Scientist: Which surface of the target does the binder cover?

Colleague: Mainly a patch of short helices and a connecting loop on a TetR family transcriptional regulator from Hyphomicrobiales. All structures and binding effects here come from a prediction model, not laboratory tests.

Scientist: The target is: MPRLNREESQARTRELLIAAARSEIVKKGFALASVRDIADAAGFSQGAFYSNFPDKEAILLELVRQHQTEERARIETALKSAEGDAASAMAGIEKWSTTVNSDPGFAVLAIELQLQALRSPGFAATYNELNRKHRRALGGFVTALFELFGKTVPGEPAEIAASFIALGRGLALLSADVEPKRSGQIIMTFLKALIASAPPAAGAPSSTPKPASRTKSPGKRA

The starting binder, an 85-residue minibinder, is: SEPEAMLRELAAEFMEYMAELDRLRQEAGDEDGSEAFDRMHAVYLRYKARMDAAKTLAEQERLYREFKAEMDRLMEEERERLARQ

Predicted complex (target, then binder):
């Protein structure tokens, strides 16, 4: 292997350690998944583990960061691909929603993350900051989606986003009573109802047509 | 914040100690040395918890200095152990 790939090799080692940590924590719980077990499962030494992460909490926080970044990217793509068409945006969000709780391993991990945050102030501080950034970004997407429907978000957008996150987590906890793959359907039911009942946006386009002054350069119609 | 900056420094310094330990073990051909990693990791976790609980930056700085002193002692003990092999 060429020595020019040292940075690529370390990046691949980090990814393998993250994947092993996820698997071990899902299987055994955070407390019982040892650094030694994680390193062994990834095919690396303890030295290789500590060259990349100071502890299991750091791996878990990186896994959270990666998951949230990917989720935001998928939602953003769904909204941007709609090019201002409300029905297309809803269809894209509905397609995204099929991924909510679809990975049983991550649903378990989300519960472990919350428990660790209750038990470790240092973990909680970083975890909560990641969650605040995520909720704020999702709040922006909520606002954009509601605006496509001519609506005002009925509350603080980040809090509405947090409510849907809480719903998804609650549905994951109820997996014995609610199949995990139905989580997206339930979330979409509540989202559609919330949009339908939301107040009109100030200055929202009327459904009553105005006299045509837009014959050559039509913009979006309301 | 300044308090979270001290925790990041603690983690970064710990990782440098562990990289040095890994290098020393590889040079010595030490196949049994996992206990040294465990001991240093336990020190880090103890000081991380204390630093999390600290109410002032001055206390955090004191804990950081104590952490480095204890890690230096453990590294020296390990260097001596490896030299006897």
């Amino acid at each position: 292997m060429p020595r020019l790939n040292r940075e690529e090799s370390q990046a691949r080692t980090r990814e393998l350690l993250i994947a092993a940590a996820r698997s071990e924590i899902v299987k055994k719980g955070f407390a019982l998944a040892s650094v030694r077990d994680i390193a062994d499962a990834a095919g690396f030494s303890q030295g290789a583990f500590y060259s990349n992460f100071p502890d299991k909490e750091a791996i878990l926080l990186e896994l959270v960061r990666q998951h949230q970044t990917e989720e935001r990217a998928r939602i953003e793509t769904a909204l941007k691909s709609a090019e201002g068409d409300a029905a297309s945006a809803m269809a894209g969000i509905e397609k995204w929603s099929t991924t909510v709780n679809s990975d049983p391993g991550f649903a378990v991990l989300a519960i472990e993350l919350q428990l660790q945050a209750l038990r470790s102030p240092g973990f909680a501080a970083t975890y909560n900051e990641l969650n605040r950034k995520h909720r704020r970004a999702l709040g922006g997407f909520v606002t954009a989606l509601f605006e496509l429907f001519g609506k005002t978000v009925p509350g603080e957008p980040a809090e509405i986003a947090a409510s849907f996150i809480a719903l998804g987590r609650g549905l994951a906890l109820l997996s014995a009573d609610v199949e995990p793959k139905r989580s997206g359907q339930i979330i979409m039911t509540f989202l559609k109802a919330l949009i339908a009942s939301a107040p009109p946006a100030a200055g929202a386009p009327s459904s009553t047509p105005k006299p045509a002054s837009r014959t050559k350069s039509p913009g979006k119609r309301a | 914040s300044e308090p979270e900056a001290m925790l990041r420094e603690l983690a970064a310094e710990f990782m440098e100690y562990m990289a040095e330990l890994d290098r020393l073990r590889q040079e010595a051909g030490d196949e049994d040395g996992s206990e040294a990693f465990d001991r240093m990791h336990a020190v880090y976790l103890r000081y991380k918890a204390r630093m999390d609980a600290a109410k002032t930056l001055a206390e955090q700085e004191r804990l950081y200095r104590e952490f480095k002193a204890e890690m230096d002692r453990l590294m020296e003990e390990e260097r001596e152990r490896l030299a006897r092999q």

The first trial makes M18N, D22F and D38E. Binder Met18 rests on target Tyr50 and Asp22 on Gly47, while Asp38 salt-bridges target Arg36 and hydrogen-bonds Gln46. Is stronger binding predicted?

Colleague: No, predicted binding weakens sharply, with no reliable pose. Phenylalanine may crowd the target's glycine, but three contacts change together.

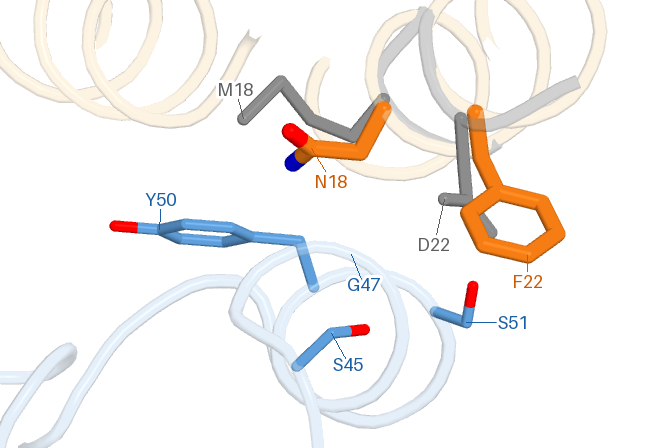
D22F and M18N overlaid on the earlier pose near target Gly47 and Tyr50, with old side chains gray, new ones orange and target residues blue. Only one of the repeated predictions is pictured each time, with dashes for its possible hydrogen bonds; only those that persist from model to model count as bonds in the text.

Scientist: Binder Ala11 and Phe14 touch target Pro54, and Phe14 also meets Tyr50. Are A11V and F14L an upgrade?

Colleague: No, a large predicted downgrade, without a convincing placement. Leucine may not replace the flat ring, or valine may be too bulky.

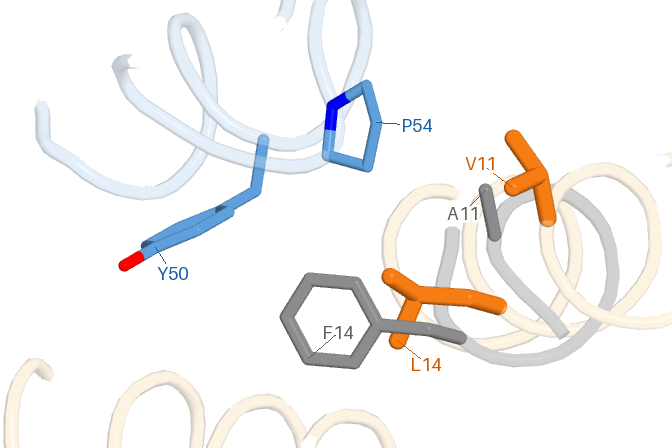
F14L and A11V beside target Tyr50 and Pro54.

Scientist: Do A11F and H41A strengthen the modelled hold? Ala11 meets target Pro54, and binder His41 lies against Tyr50 and hydrogen-bonds it.

Colleague: No, modelled binding gets much weaker and the pose is uncertain. Alanine cannot make that hydrogen bond, and phenylalanine may not fit.

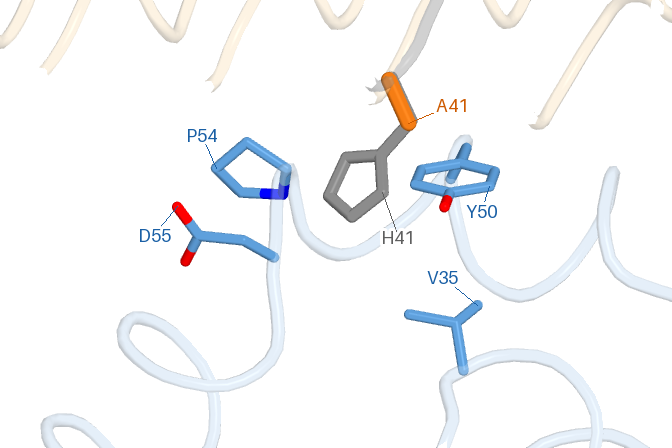
H41A overlaid on the earlier pose near target Tyr50, Pro54 and Asp55.

Scientist: Binder Met15 contacts target Asn52, Phe53 and Pro54. Binder Asp52 touches target Pro121 and hydrogen-bonds Gly122's backbone. Are M15Q and D52Y expected to increase affinity?

Colleague: Yes, an increase is expected, and this becomes the incumbent. Gln15 still touches Pro54 and hydrogen-bonds target Tyr50's backbone, while binder Tyr52 covers Pro121, Gly122 and Ala125. Glutamine's amide plausibly anchors the first helix, though either mutation could contribute.

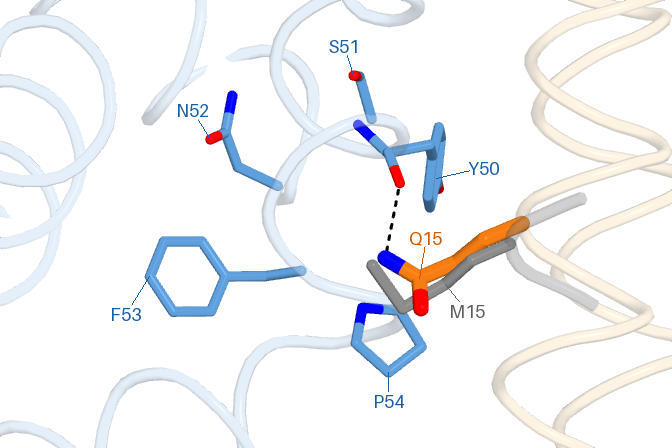
M15Q beside target Tyr50, Asn52, Phe53 and Pro54.

Scientist: Would M18V and D38N compromise the predicted hold? Met18 meets target Tyr50, and Asp38 engages target Arg36 and Gln46.

Colleague: Yes, probably severely, and no trustworthy pose emerges. Valine lacks methionine's reach, and asparagine lacks the charge for a salt bridge, so either could matter.

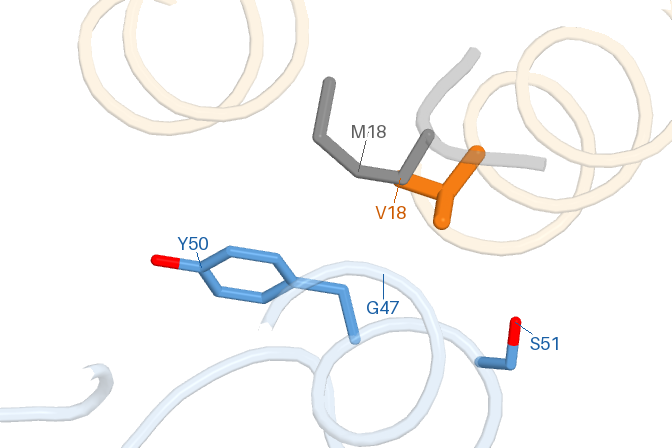
M18V near target Gly47, Tyr50 and Ser51.

Scientist: Evaluate M18I, K48N and Y52F. Met18 touches target Tyr50, binder Lys48 salt-bridges target Asp55 and Glu57, and Tyr52 covers target Pro121, Gly122 and Ala125.

Colleague: Predicted affinity falls steeply, leaving the placement unresolved. Losing the positive charge facing two acids is one plausible cause, and branching at binder position 18 is another.

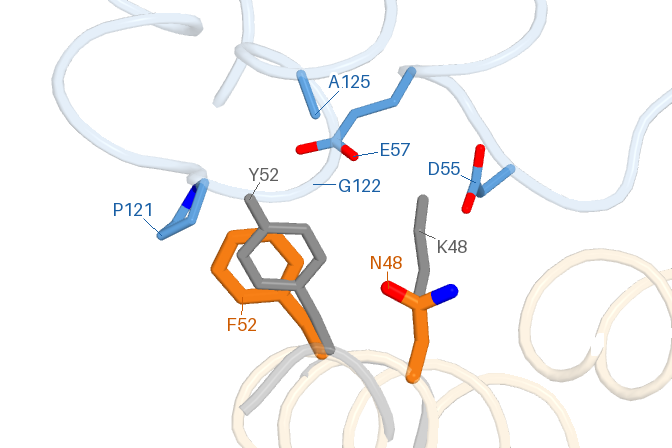
Y52F and K48N overlaid on the earlier pose near target Asp55, Glu57, Pro121 and Gly122.

Scientist: Are E35P, H41E and T56S predicted to bring stronger binding than the incumbent's? His41 contacts and hydrogen-bonds target Tyr50, while binder Glu35 and Thr56 have no regular partners.

Colleague: Yes, stronger binding is predicted, and all three carry forward. Glu41 keeps both interactions with Tyr50, Pro35 grazes target Arg36, and Ser56 makes no lasting contact. Binder Ser34 loses its hydrogen bond to Arg36. A carboxylate may suit tyrosine's hydroxyl better, but no mutation is isolated.

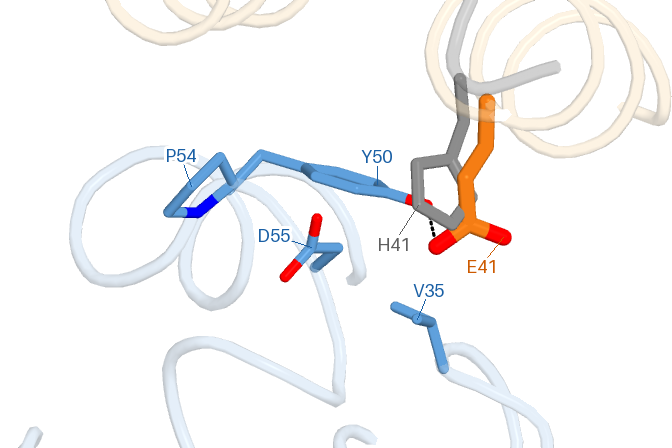
H41E near target Val35, Tyr50, Pro54 and Asp55.

Scientist: Are A11D and Y52F an upgrade? Ala11 touches target Pro54. Tyr52 now lies on target Pro121 and Gly122, hydrogen-bonding Pro121's backbone.

Colleague: No, a major predicted downgrade. Asp11 still meets Pro54. Phe52 touches Pro121, Gly122 and Ala125 without the hydrogen bond, and Lys48 loses its bridge to target Glu57. A charge pressed against nonpolar proline may be costly.

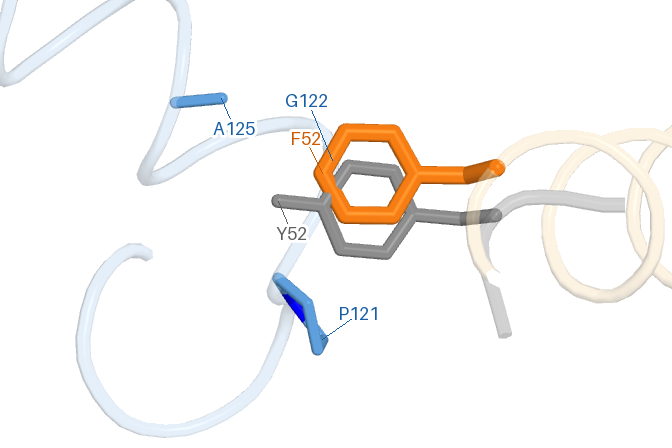
Y52F beside target Pro121, Gly122 and Ala125.

Scientist: Asp22 sits on target Gly47, and Lys48 pairs with target Asp55 and Glu57. Do D22E and K48Y strengthen the computed hold?

Colleague: No, computed binding is far weaker, with no dependable pose. Tyrosine cannot form those salt bridges, and glutamate may be too long beside the glycine.

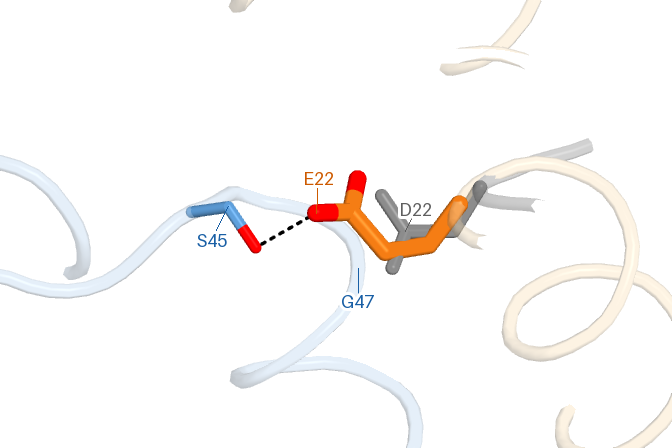
D22E near target Ser45 and Gly47.

Scientist: Are Q15F and D22T expected to raise affinity? Gln15 touches target Pro54 and bonds to Tyr50's backbone, and Asp22 meets Gly47.

Colleague: No, a large decrease is expected, and the binder's position is unclear. Phenylalanine cannot supply that hydrogen bond, although threonine may share the blame.

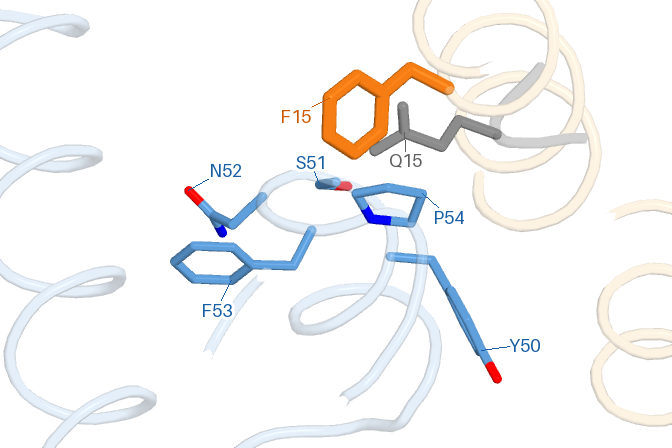
Q15F beside target Tyr50, Asn52, Phe53 and Pro54.

Scientist: Would K48A and Y52L compromise the modelled hold? Lys48 bridges target Asp55 and Glu57. Tyr52 touches target Pro121 and Gly122, with a hydrogen bond to the former.

Colleague: Very likely, and badly: the model finds no credible arrangement. Alanine leaves both acids without their lysine partner, which may be the main cost.

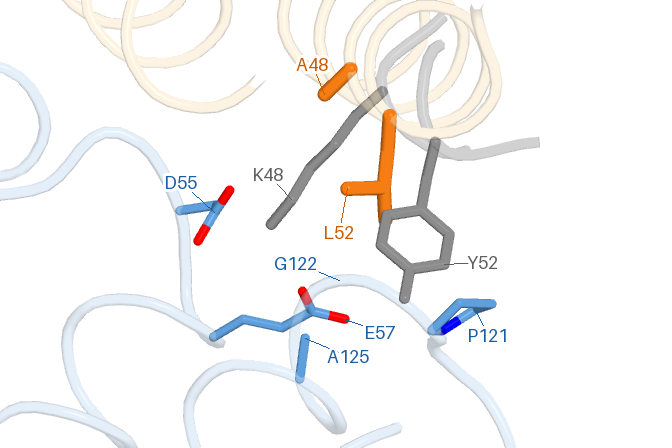
Y52L and K48A near target Asp55, Glu57, Pro121 and Gly122.

Scientist: Evaluate R25E and Y52A. Binder Arg25 brushes target Ser45, and Tyr52 has those same Pro121 and Gly122 contacts.

Colleague: There is no discernible effect on predicted affinity, so the incumbent stays. Glu25 has no steady partner, and Ala52 only skims Pro121 and Gly122. The ring seems dispensable, which casts suspicion on the mutations accompanying Y52F and Y52L earlier.

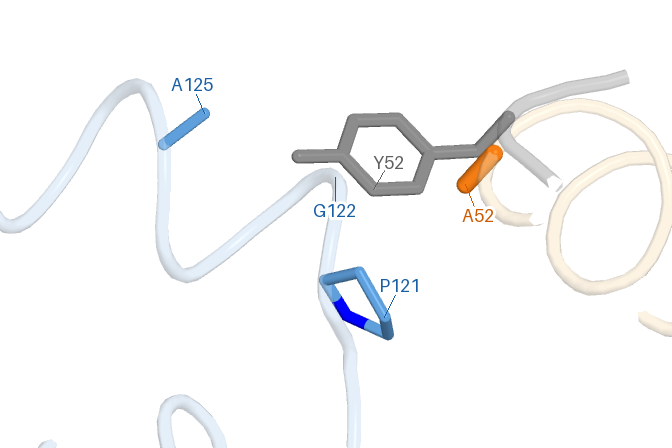
Y52A beside target Pro121, Gly122 and Ala125.

Scientist: Are G33A and K48M predicted to bring stronger binding? Binder Gly33's backbone hydrogen-bonds target Arg36, and Lys48 pairs with Asp55 and Glu57.

Colleague: No, predicted binding weakens greatly, without a settled pose. Methionine offers similar length but no charge, again suggesting that charge matters. Alanine could also disturb the backbone near Arg36.

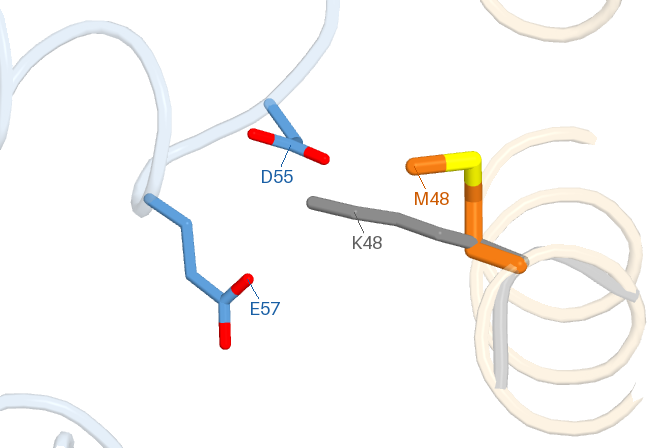
K48M overlaid on the earlier pose near target Asp55 and Glu57.

Scientist: Are Q26E, Q60M and Q85R an upgrade? None of these binder glutamines consistently touches the target.

Colleague: No, a sideways move in the prediction, and they are not kept. The replacements also stay off the interface, which probably explains it. Tyr52's hydrogen bond to target Pro121 disappears without evident cost.

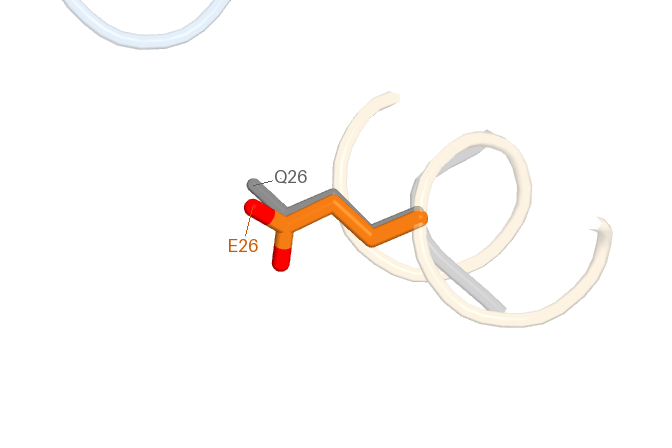
Q26E, with no target residue close enough to draw.

Scientist: Do F14P and E41D strengthen the predicted hold? Phe14 lies against target Tyr50 and Pro54, and Glu41 touches and hydrogen-bonds Tyr50.

Colleague: No, modelled binding drops heavily and the pose is doubtful. Proline removes the aromatic ring and can break a helix, while aspartate may fall short of Tyr50.

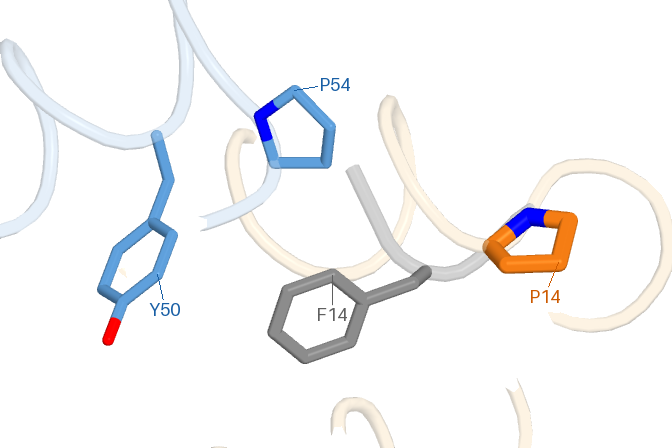
F14P overlaid on the earlier pose near target Tyr50 and Pro54.

Scientist: Are A11M, F14L and F37Y expected to increase affinity? Ala11 meets target Pro54, Phe14 meets Tyr50 and Pro54, and binder Phe37 covers target Gln46, Gly47 and Tyr50.

Colleague: No, a marked decrease is expected, with no secure placement. Methionine or the added hydroxyl may crowd the interface, and leucine again removes a ring.

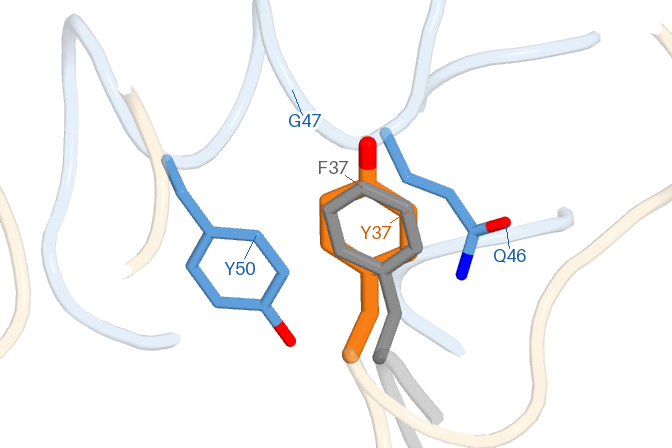
F37Y beside target Gln46, Gly47 and Tyr50.

Scientist: Would M40F and Q60M compromise the computed hold? Neither binder Met40 nor Gln60 has a steady target contact.

Colleague: Unlikely. The hold is predicted to tighten, making this the incumbent. Neither new residue engages the target, but Ser34 gains hydrogen bonds to target Arg36 and Gln46, while Tyr52 loses its bond to Pro121. Q60M appeared in a neutral trial, so Phe40 may help by adjusting the binder's own packing, though that is unproven.

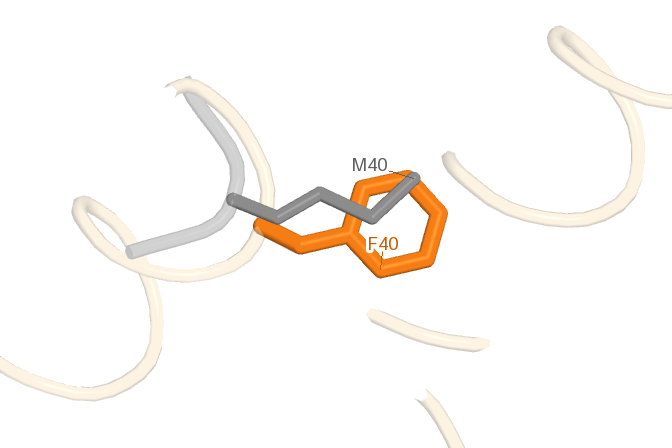
M40F, with no target residue close enough to draw.

Scientist: Which design is best overall?

Colleague: That one, carrying M15Q, E35P, M40F, H41E, D52Y, T56S and Q60M. Its interface is confidently modelled, and its predicted binding is far better than the starting design's.

Its sequence is: SEPEAMLRELAAEFQEYMAELDRLRQEAGDEDGSPAFDRFEAVYLRYKARMYAAKSLAEMERLYREFKAEMDRLMEEERERLARQ

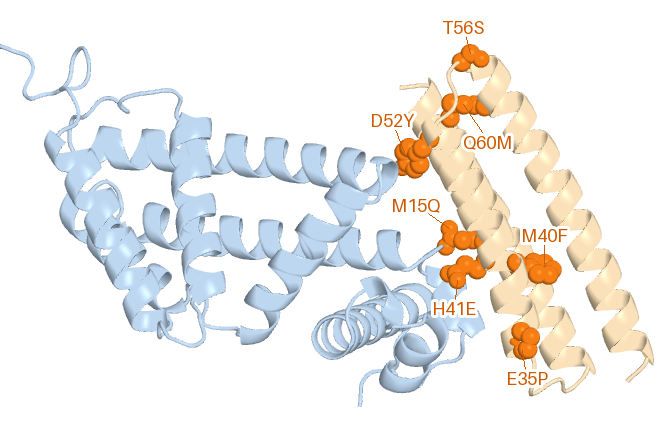
The final complex, with the target pale blue, the binder pale orange and side chains that differ from the start as orange spheres.

Scientist: What does this target want from a binder?

Colleague: The predictions favor surrounding target Tyr50 with aromatic Phe14 and Phe37, flexible Met18, and hydrogen bonds from Gln15 and Glu41. Target Pro54 takes small Ala11, along with Phe14, Gln15 and Tyr44. Target Asp55 and Glu57 call for positive Lys48, with Tyr44 and Leu45 also touching Asp55. Compact Asp22 suits target Gly47, and polar Ser34 serves Arg36 and Gln46. Binder position 52 accepts alanine as well as tyrosine.

Mutations always came in groups, so individual blame is uncertain. Still, the predictions argue against enlarging Ala11, removing Phe14's ring, replacing Met18, Asp22 or Asp38, shortening Glu41, or neutralizing Lys48.